Scientist: The target is a PUM-HD domain-containing protein from Bilateria, and the site is a mostly helical patch of its surface.

The target sequence is: MQVCNLSTHPYGCRVIQRVLEHCTAEQKRPVLDQLHLHIRALIVDQYGNYVIQHVIEHGSADDRNRIVKEIQGEVLQFAQHKFASNVIEKCLTSGEPHHKSALITEVCGGPNDTSTPLLAMMKDQFANYVVQKMLDVADSAHRKKMMLAIKPHIPALRKYNYGKHIIRIVITGNPGN

The starting minibinder, 69 residues long, is: ESEAIRRFFRMAKLLVESPLSPEEFKRLLPRILRALQRLIRGEDDEDDEEDEEEIERLERRRDEEEDDD

Predicted complex (target, then binder):
């Protein structure tokens, strides 16, 4: 609990970031272990989210995997959060390919899924940037799947400034030619 | 609030607010890390006197560097 309290403090969070940046993997392991106990609380915090972003950048592949596992299943909720959305974007830019695929697949849904979170995300002041980032990093198959899932919602999206870049991408970059 | 937590924030303030030389920075980070590990384990470490002296020296240097008009 002490490391969690420090990581949400204006001075403490910056010190934790310096430890993650400059200490050896062995030296920072006990700090990382404590951070992992509180990932969900940290990613929604105004200071803690930067600490978790630093773990993604400076930690091991296992550290990144554990963070993504806490986000999976709740991508819509976290993407709509002012601070947690930044952590999702960091996972998309600095995560492993299979982590990116898992996060993208979650918002696209499966073949039998008649409801996806994409519309809610595209209408949201924070989550729309997560959708844009997903389109930027997706492989061709996932990008095509996302564009096809977005296309039916374009009429509803026209009244939102948040969605204008997404609409432009889908209209100009239709994977069906 | 424990003395270990107060010592941590004194070091944190130095690290964030003081212009530390590269050597001072290298000396301070292991002391911060030791303090964190002690807080994690919940142990008292009676070898703190050298850490306390280093912290006090850096705090005194910071205070002496304030500009006077």
């Amino acid at each position: 609990m002490q490391v969690c309290n420090l990581s949400t403090h204006p001075y403490g969070c910056r010190v934790i970031q310096r430890v993650l940046e400059h200490c050896t993997a062995e030296q920072k392991r006990p700090v990382l272990d404590q951070l992992h106990l509180h990932i969900r609380a940290l990613i929604v915090d105004q200071y803690g989210n930067y600490v978790i972003q630093h773990v993604i950048e400076h930690g091991s592949a296992d550290d990144r995997n554990r963070i993504v596992k806490e986000i999976q299943g709740e991508v819509l909720q976290f993407a709509q959060h002012k601070f947690a959305s930044n952590v999702i974007e960091k996972c998309l830019t600095s995560g492993e390919p299979h982590h990116k695929s898992a996060l993208i697949t979650e918002v696209c849904g499966g073949p039998n899924d008649t409801s996806t979170p994409l519309l809610a995300m595209m209408k949201d002041q924070f989550a729309n940037y997560v959708v844009q980032k997903m389109l930027d990093v997706a492989d061709s198959a996932h990008r095509k799947k996302m564009m096809l899932a977005i296309k039916p919602h374009i009429p509803a999206l026209r009244k939102y400034n948040y969605g204008k870049h997404i609409i432009r991408i889908v209209i100009t970059g239709n994977p069906g030619n | 609030e424990s003395e270990a937590i107060r010592r941590f924030f004194r070091m944190a303030k130095l690290l964030v607010e003081s212009p530390l030389s590269p050597e001072e920075f290298k000396r301070l980070l292991p002391r911060i890390l030791r303090a964190l590990q002690r807080l994690i384990r919940g142990e008292d470490d009676e070898d703190d006197e050298e850490d306390e002296e280093e912290i006090e020296r850096l705090e005194r240097r910071r205070d002496e560097e304030e500009d006077d008009d």

How do they meet?

Colleague: Binder helix 1 lies against target residues including Leu6, Tyr11 and Val15, while helix 2 reaches target Val19, Gln27 and Val31. All structures and binding effects here are computed, and only experiments could confirm them.

Scientist: The first trial swaps a binder residue, p.Ile32Ala. What happens?

Colleague: It is predicted to be harmful. Binder Ile32, in helix 2, rests against target Val15, and with alanine no reliable binding pose emerges. A methyl group is probably too short to fill that space. The starting design remains the current lead.

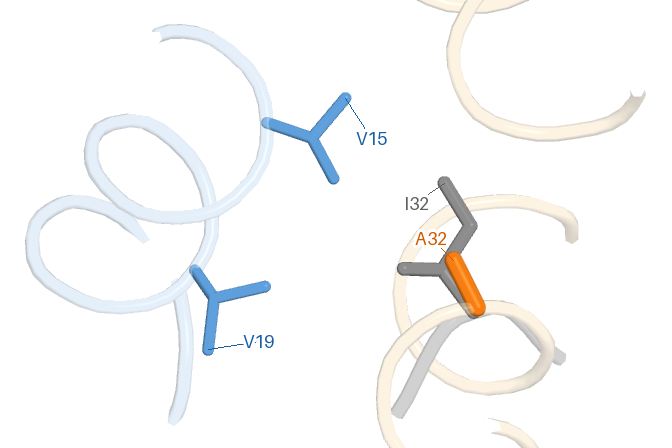
The p.Ile32Ala variant is overlaid on the earlier pose, with the old side chain gray, the new one orange, and target Val15 and Val19 blue. Each close-up shows one of several predicted models, with close polar atoms joined by dashes; a bond that most other predictions lack is treated as absent in the text.

Scientist: What about p.Ser21Thr/p.Gln37Ile?

Colleague: The pair is predicted to boost binding and becomes the current lead. In helix 2, Gln37 only grazes target Gln27 and Pro30, whereas isoleucine settles against that proline's nonpolar ring. Binder Lys13 also gains contact with target Tyr11, while loop position 21 has no stable partner either way. Better hydrophobic packing is plausible, though neither swap is isolated here.

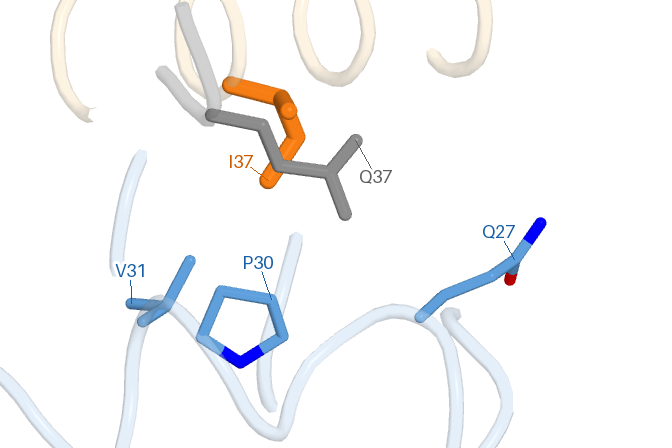
The p.Gln37Ile swap is shown with target Gln27, Pro30 and Val31.

Scientist: And p.Phe9Tyr/p.Leu15Tyr/p.Glu17Leu/p.Glu66Leu?

Colleague: This set is predicted to diminish binding and is dropped. In helix 1, both new tyrosines keep their predecessors' partners, but Leu17 cannot make Glu17's hydrogen bond to target Tyr11. Position 66, in helix 3, stays off the interface. The lost bond is a suspect, without proof.

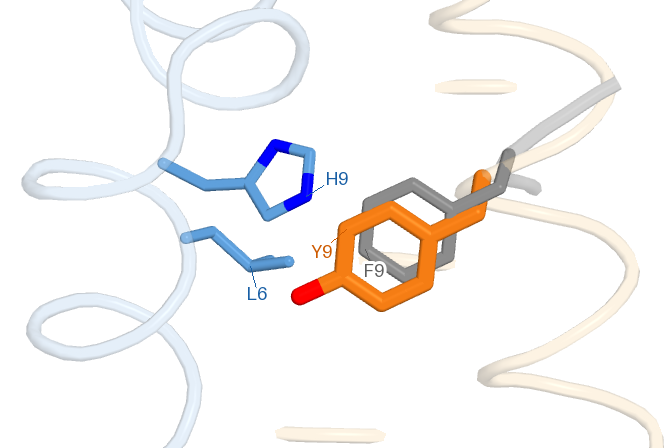
The p.Phe9Tyr swap appears beside target Leu6 and His9.

Scientist: How does p.Leu29Val fare?

Colleague: It is predicted to be harmful, so leucine stays. From helix 2, Leu29 reaches target Arg18, His22 and Cys23. Valine merely brushes that cysteine, suggesting it is too short.

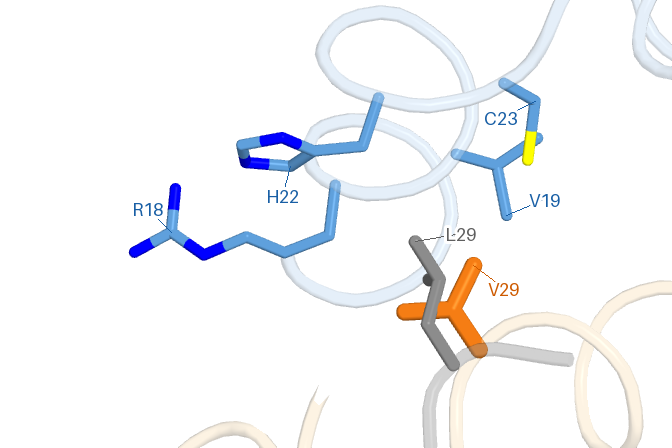
Target Arg18, Val19, His22 and Cys23 are drawn around p.Leu29Val.

Scientist: What does p.Leu39Glu do?

Colleague: Binding is predicted to diminish, and the current lead stands. Leu39, in helix 2, only skims target Gln2, yet the glutamate variant has no dependable pose. Charge may be unwelcome here, but so light a contact explains little.

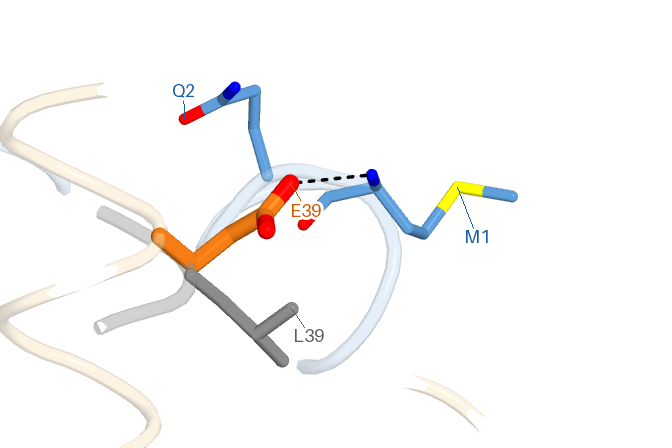
The p.Leu39Glu swap is shown near target Met1 and Gln2.

Scientist: And p.Phe9Tyr alone?

Colleague: That is predicted to be helpful and is carried forward. Both rings lie against target Leu6 and His9, so the contacts don't reveal what the hydroxyl adds. The earlier set containing it presumably suffers from its other swaps, or from their combination.

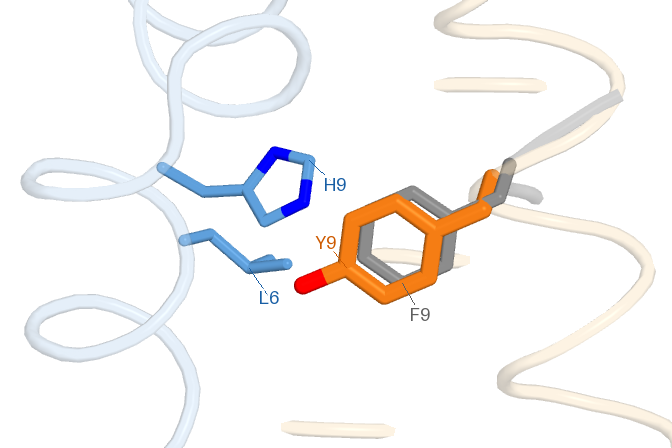
Target Leu6 and His9 are drawn with p.Phe9Tyr.

Scientist: What comes of p.Phe8Tyr/p.Ala12Ile/p.Leu15Phe/p.Leu39Tyr?

Colleague: They are predicted to be very harmful, and none is kept. In the current lead, helix 1 residues Phe8, Ala12 and Leu15 together cover target Leu6, Tyr11 and Val15. The variant cannot be placed with confidence. Every swap adds bulk, so crowding is plausible, but no single one can be blamed.

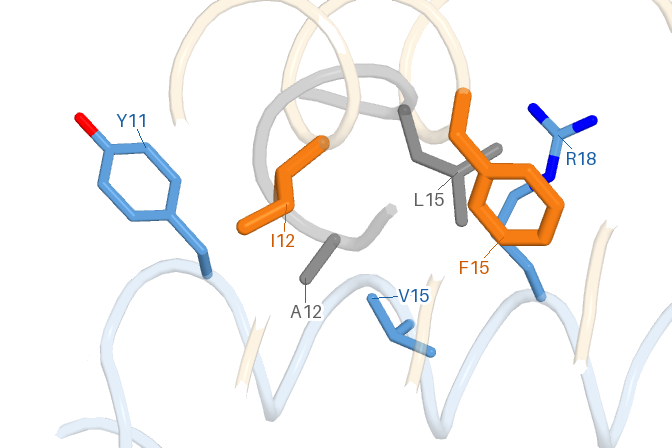
The swaps p.Leu15Phe/p.Ala12Ile appear with target Tyr11, Val15 and Arg18.

Scientist: How about p.Phe25Arg/p.Leu33Tyr/p.Arg38Ala/p.Asp48Pro?

Colleague: The combination is predicted to diminish binding and is set aside. In helix 2, Tyr33 adds a hydrogen bond to the backbone of target Gln27, but Arg25 gives up Phe25's packing against target Arg18 and His22. Binder Leu15 and Leu29 also lose contacts, while positions 38 and 48 have no stable ones. The lost packing may outweigh the new bond.

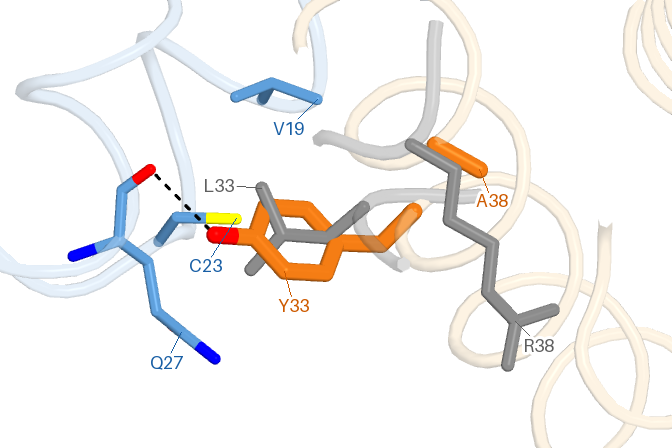
The swaps p.Leu33Tyr/p.Arg38Ala are shown with target Val19, Cys23 and Gln27.

Scientist: And p.Ile55Val?

Colleague: It is predicted to be harmful, so isoleucine remains. Neither side chain engages the target from helix 3, and binder Leu36 even gains contact with target Val31. The interface doesn't explain this result.

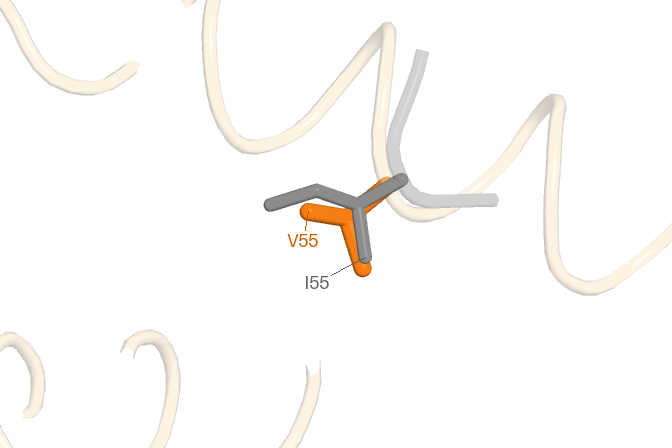
The binder's p.Ile55Val swap is seen close up.

Scientist: What happens with p.Phe25Leu?

Colleague: Binding is predicted to diminish sharply, and the swap is rejected. Phe25 lies against target Arg18 and His22, and with leucine no convincing pose is found. A flat aromatic face probably suits those planar side chains better than a branched chain does.

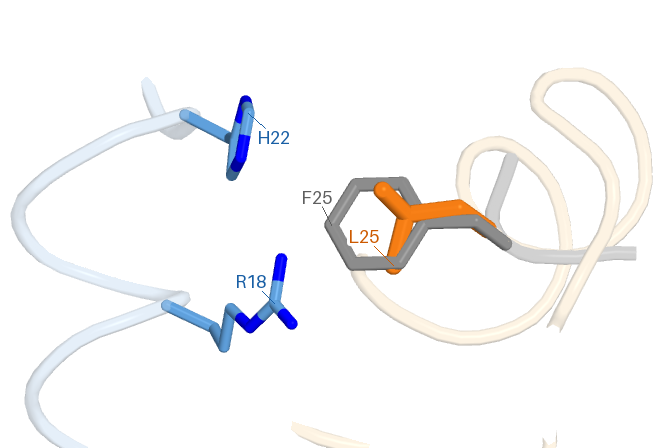
Target Arg18 and His22 are drawn beside p.Phe25Leu.

Scientist: What about p.Pro30Ala in the binder?

Colleague: It is predicted to boost binding and joins the current lead. Neither residue holds a target contact, and binder Phe8 loses touch with target Val15, so the contacts offer no reason. Alanine may steady helix 2, since proline lacks the backbone hydrogen that helical bonding uses.

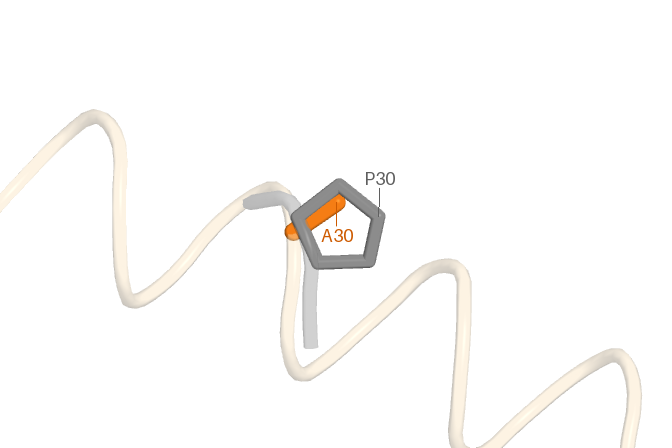
The binder's p.Pro30Ala swap is seen close up.

Scientist: And p.Thr21Ser/p.Glu43Gln?

Colleague: These are predicted to be harmless, leaving binding about the same, and the current lead is unchanged. Binder Phe8 regains target Val15, but both swapped positions sit in loops without lasting target contacts, which fits a neutral result.

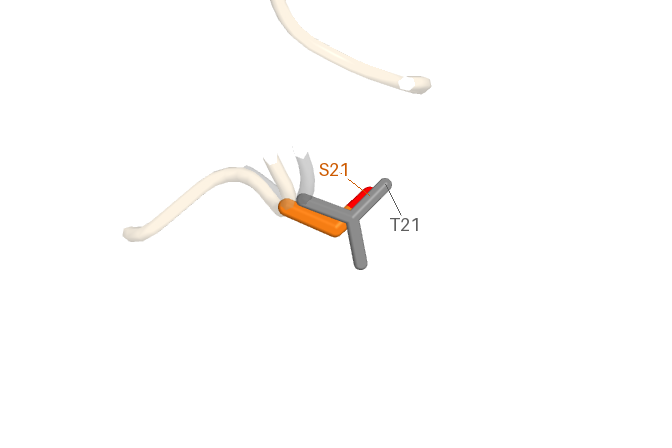
The view shows p.Thr21Ser in the binder.

Scientist: How does p.Tyr9Gln/p.Leu29Phe/p.Leu33Ala/p.Ile40Arg turn out?

Colleague: It is predicted to be very harmful and is discarded. The binder adopts a different pose, with Phe29 moving over to target Val3, Leu6, Ile16 and Val31. Gln9 loses the tyrosine's contacts, and Arg40, in helix 2, leaves the largely nonpolar patch Ile40 occupies. Changing several anchors together probably undoes the original fit.

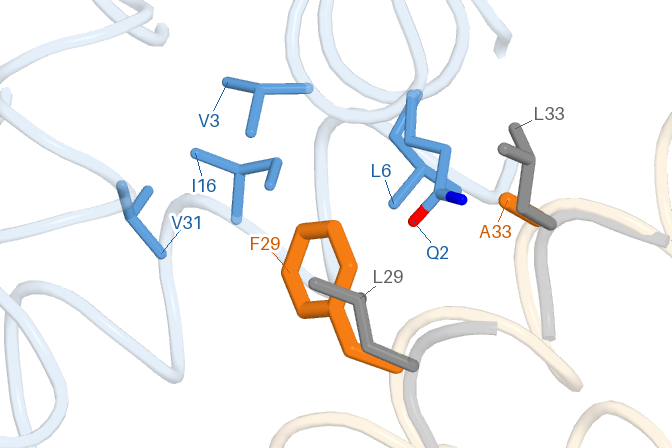
With the old binder overlaid on the new pose, p.Leu29Phe/p.Leu33Ala appears beside target Gln2, Val3, Leu6, Ile16 and Val31.

Scientist: What of p.Tyr9Asn/p.Glu17Lys?

Colleague: The pair is predicted to diminish binding greatly and is not kept. Asn9 no longer holds target Leu6 and His9, and Lys17 touches target Tyr11 without the hydrogen bond. Binder Leu36 and Ile32 lose contacts too. The missing ring, the missing acceptor or both could be responsible.

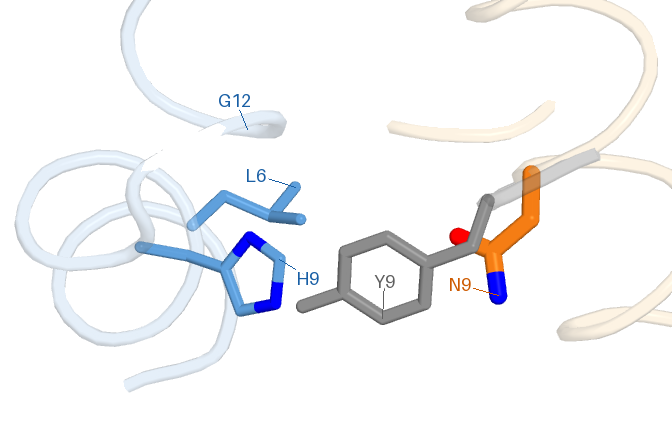
The p.Tyr9Asn swap is shown with target Leu6, His9 and Gly12.

Scientist: And p.Leu29Phe by itself?

Colleague: It is predicted to be very harmful, so the current lead holds. The ring keeps target Arg18, Val19 and Cys23 but loses His22. Binder Leu15 and Phe25 both lose target Arg18, and Leu15 also loses target Val15. Despite added contacts at binder Leu36 and Leu39, the ring seems to fit poorly among these neighbours.

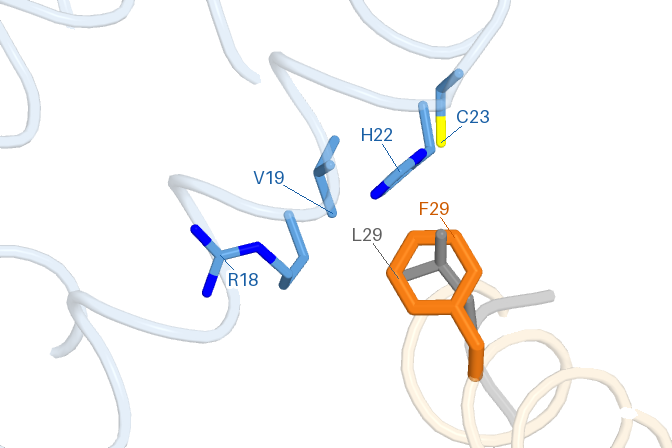
Target Arg18, Val19, His22 and Cys23 are drawn around p.Leu29Phe.

Scientist: What does p.Leu29Phe/p.Ile32Leu/p.Leu33Tyr/p.Leu39Ile do?

Colleague: Together they are predicted to be helpful and become the current lead. Phe29 has the same partners as when swapped alone, and Leu32 keeps target Val15. Tyr33 spreads across target Val19, Cys23 and Gln27, hydrogen-bonding to that glutamine's backbone, while Ile39 sits more closely against target Gln2. Binder Phe8 and Leu36 gain contacts, although Leu15 and Phe25 again lose some. The accompanying swaps apparently accommodate or offset Phe29, but none can take sole credit.

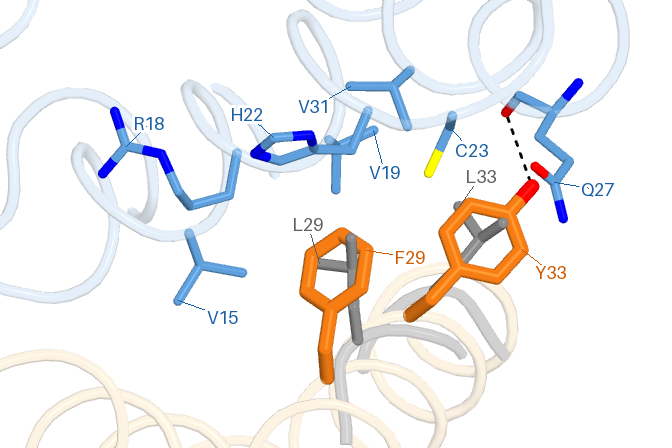
The swaps p.Leu29Phe/p.Leu33Tyr appear with target residues including Arg18, Val19, Cys23 and Gln27.

Scientist: And p.Ile40Trp?

Colleague: Binding is predicted to diminish steeply, so isoleucine stays. Ile40 nestles among target Val3, Pro30, Val31 and Gln34. Tryptophan leaves that proline and reaches target Leu6, Ile16 and Leu35, while binder Tyr9 gains a hydrogen bond to the backbone of target Asn5. However, binder Leu36 loses target Val31. The large ring may distort the fit even while touching more of the target.

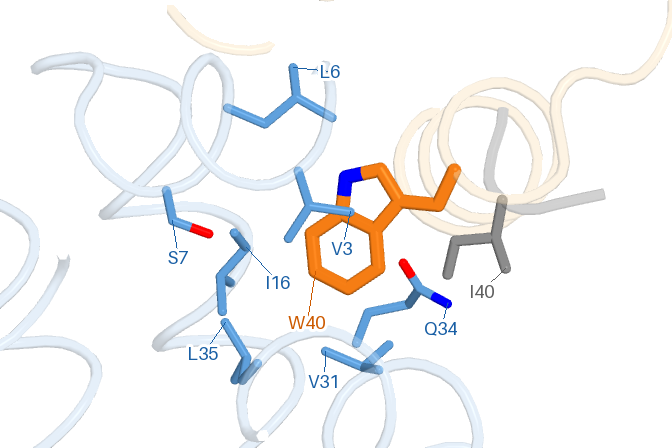
The p.Ile40Trp swap is shown among target residues including Val3, Leu6, Ile16, Val31 and Gln34.

Scientist: Which design is best overall?

Colleague: It carries p.Phe9Tyr/p.Ser21Thr/p.Leu29Phe/p.Pro30Ala/p.Ile32Leu/p.Leu33Tyr/p.Gln37Ile/p.Leu39Ile. It is predicted to bind far better than the starting design, with a confidently modelled interface.

Its sequence is: ESEAIRRFYRMAKLLVESPLTPEEFKRLFARLYRALIRIIRGEDDEDDEEDEEEIERLERRRDEEEDDD

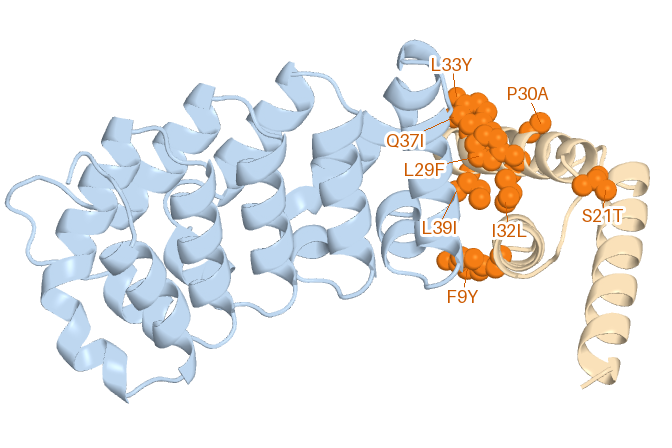
The whole final complex shows the target in pale blue and the binder in pale orange, with changed side chains as orange spheres.

Scientist: So what does this target want from a binder?

Colleague: On helix 1, the predictions favor Tyr9 against target Leu6 and His9, alongside Phe8 and a small Ala12. They also support keeping a hydrogen-bond acceptor, Glu17, by target Tyr11, though the evidence for binder positions 8, 12 and 17 comes only from combined swaps.

On helix 2, they favor medium-sized hydrophobic side chains: Leu32 on target Val15, Leu36 on target Ile16 and Val31, Ile37 on target Pro30, Ile39 by target Gln2, and Ile40 between target Val3 and Val31. Phe29 and Tyr33 are favored as a package with Leu32 and Ile39. Alanine is preferred to proline at binder position 30. Phe25 and Ile55 seem worth keeping, although neither is among the final design's main contacts.

The predictions disfavor shortening binder position 29 or 32, glutamate at 39, tryptophan at 40, and phenylalanine at 29 without its accompanying swaps.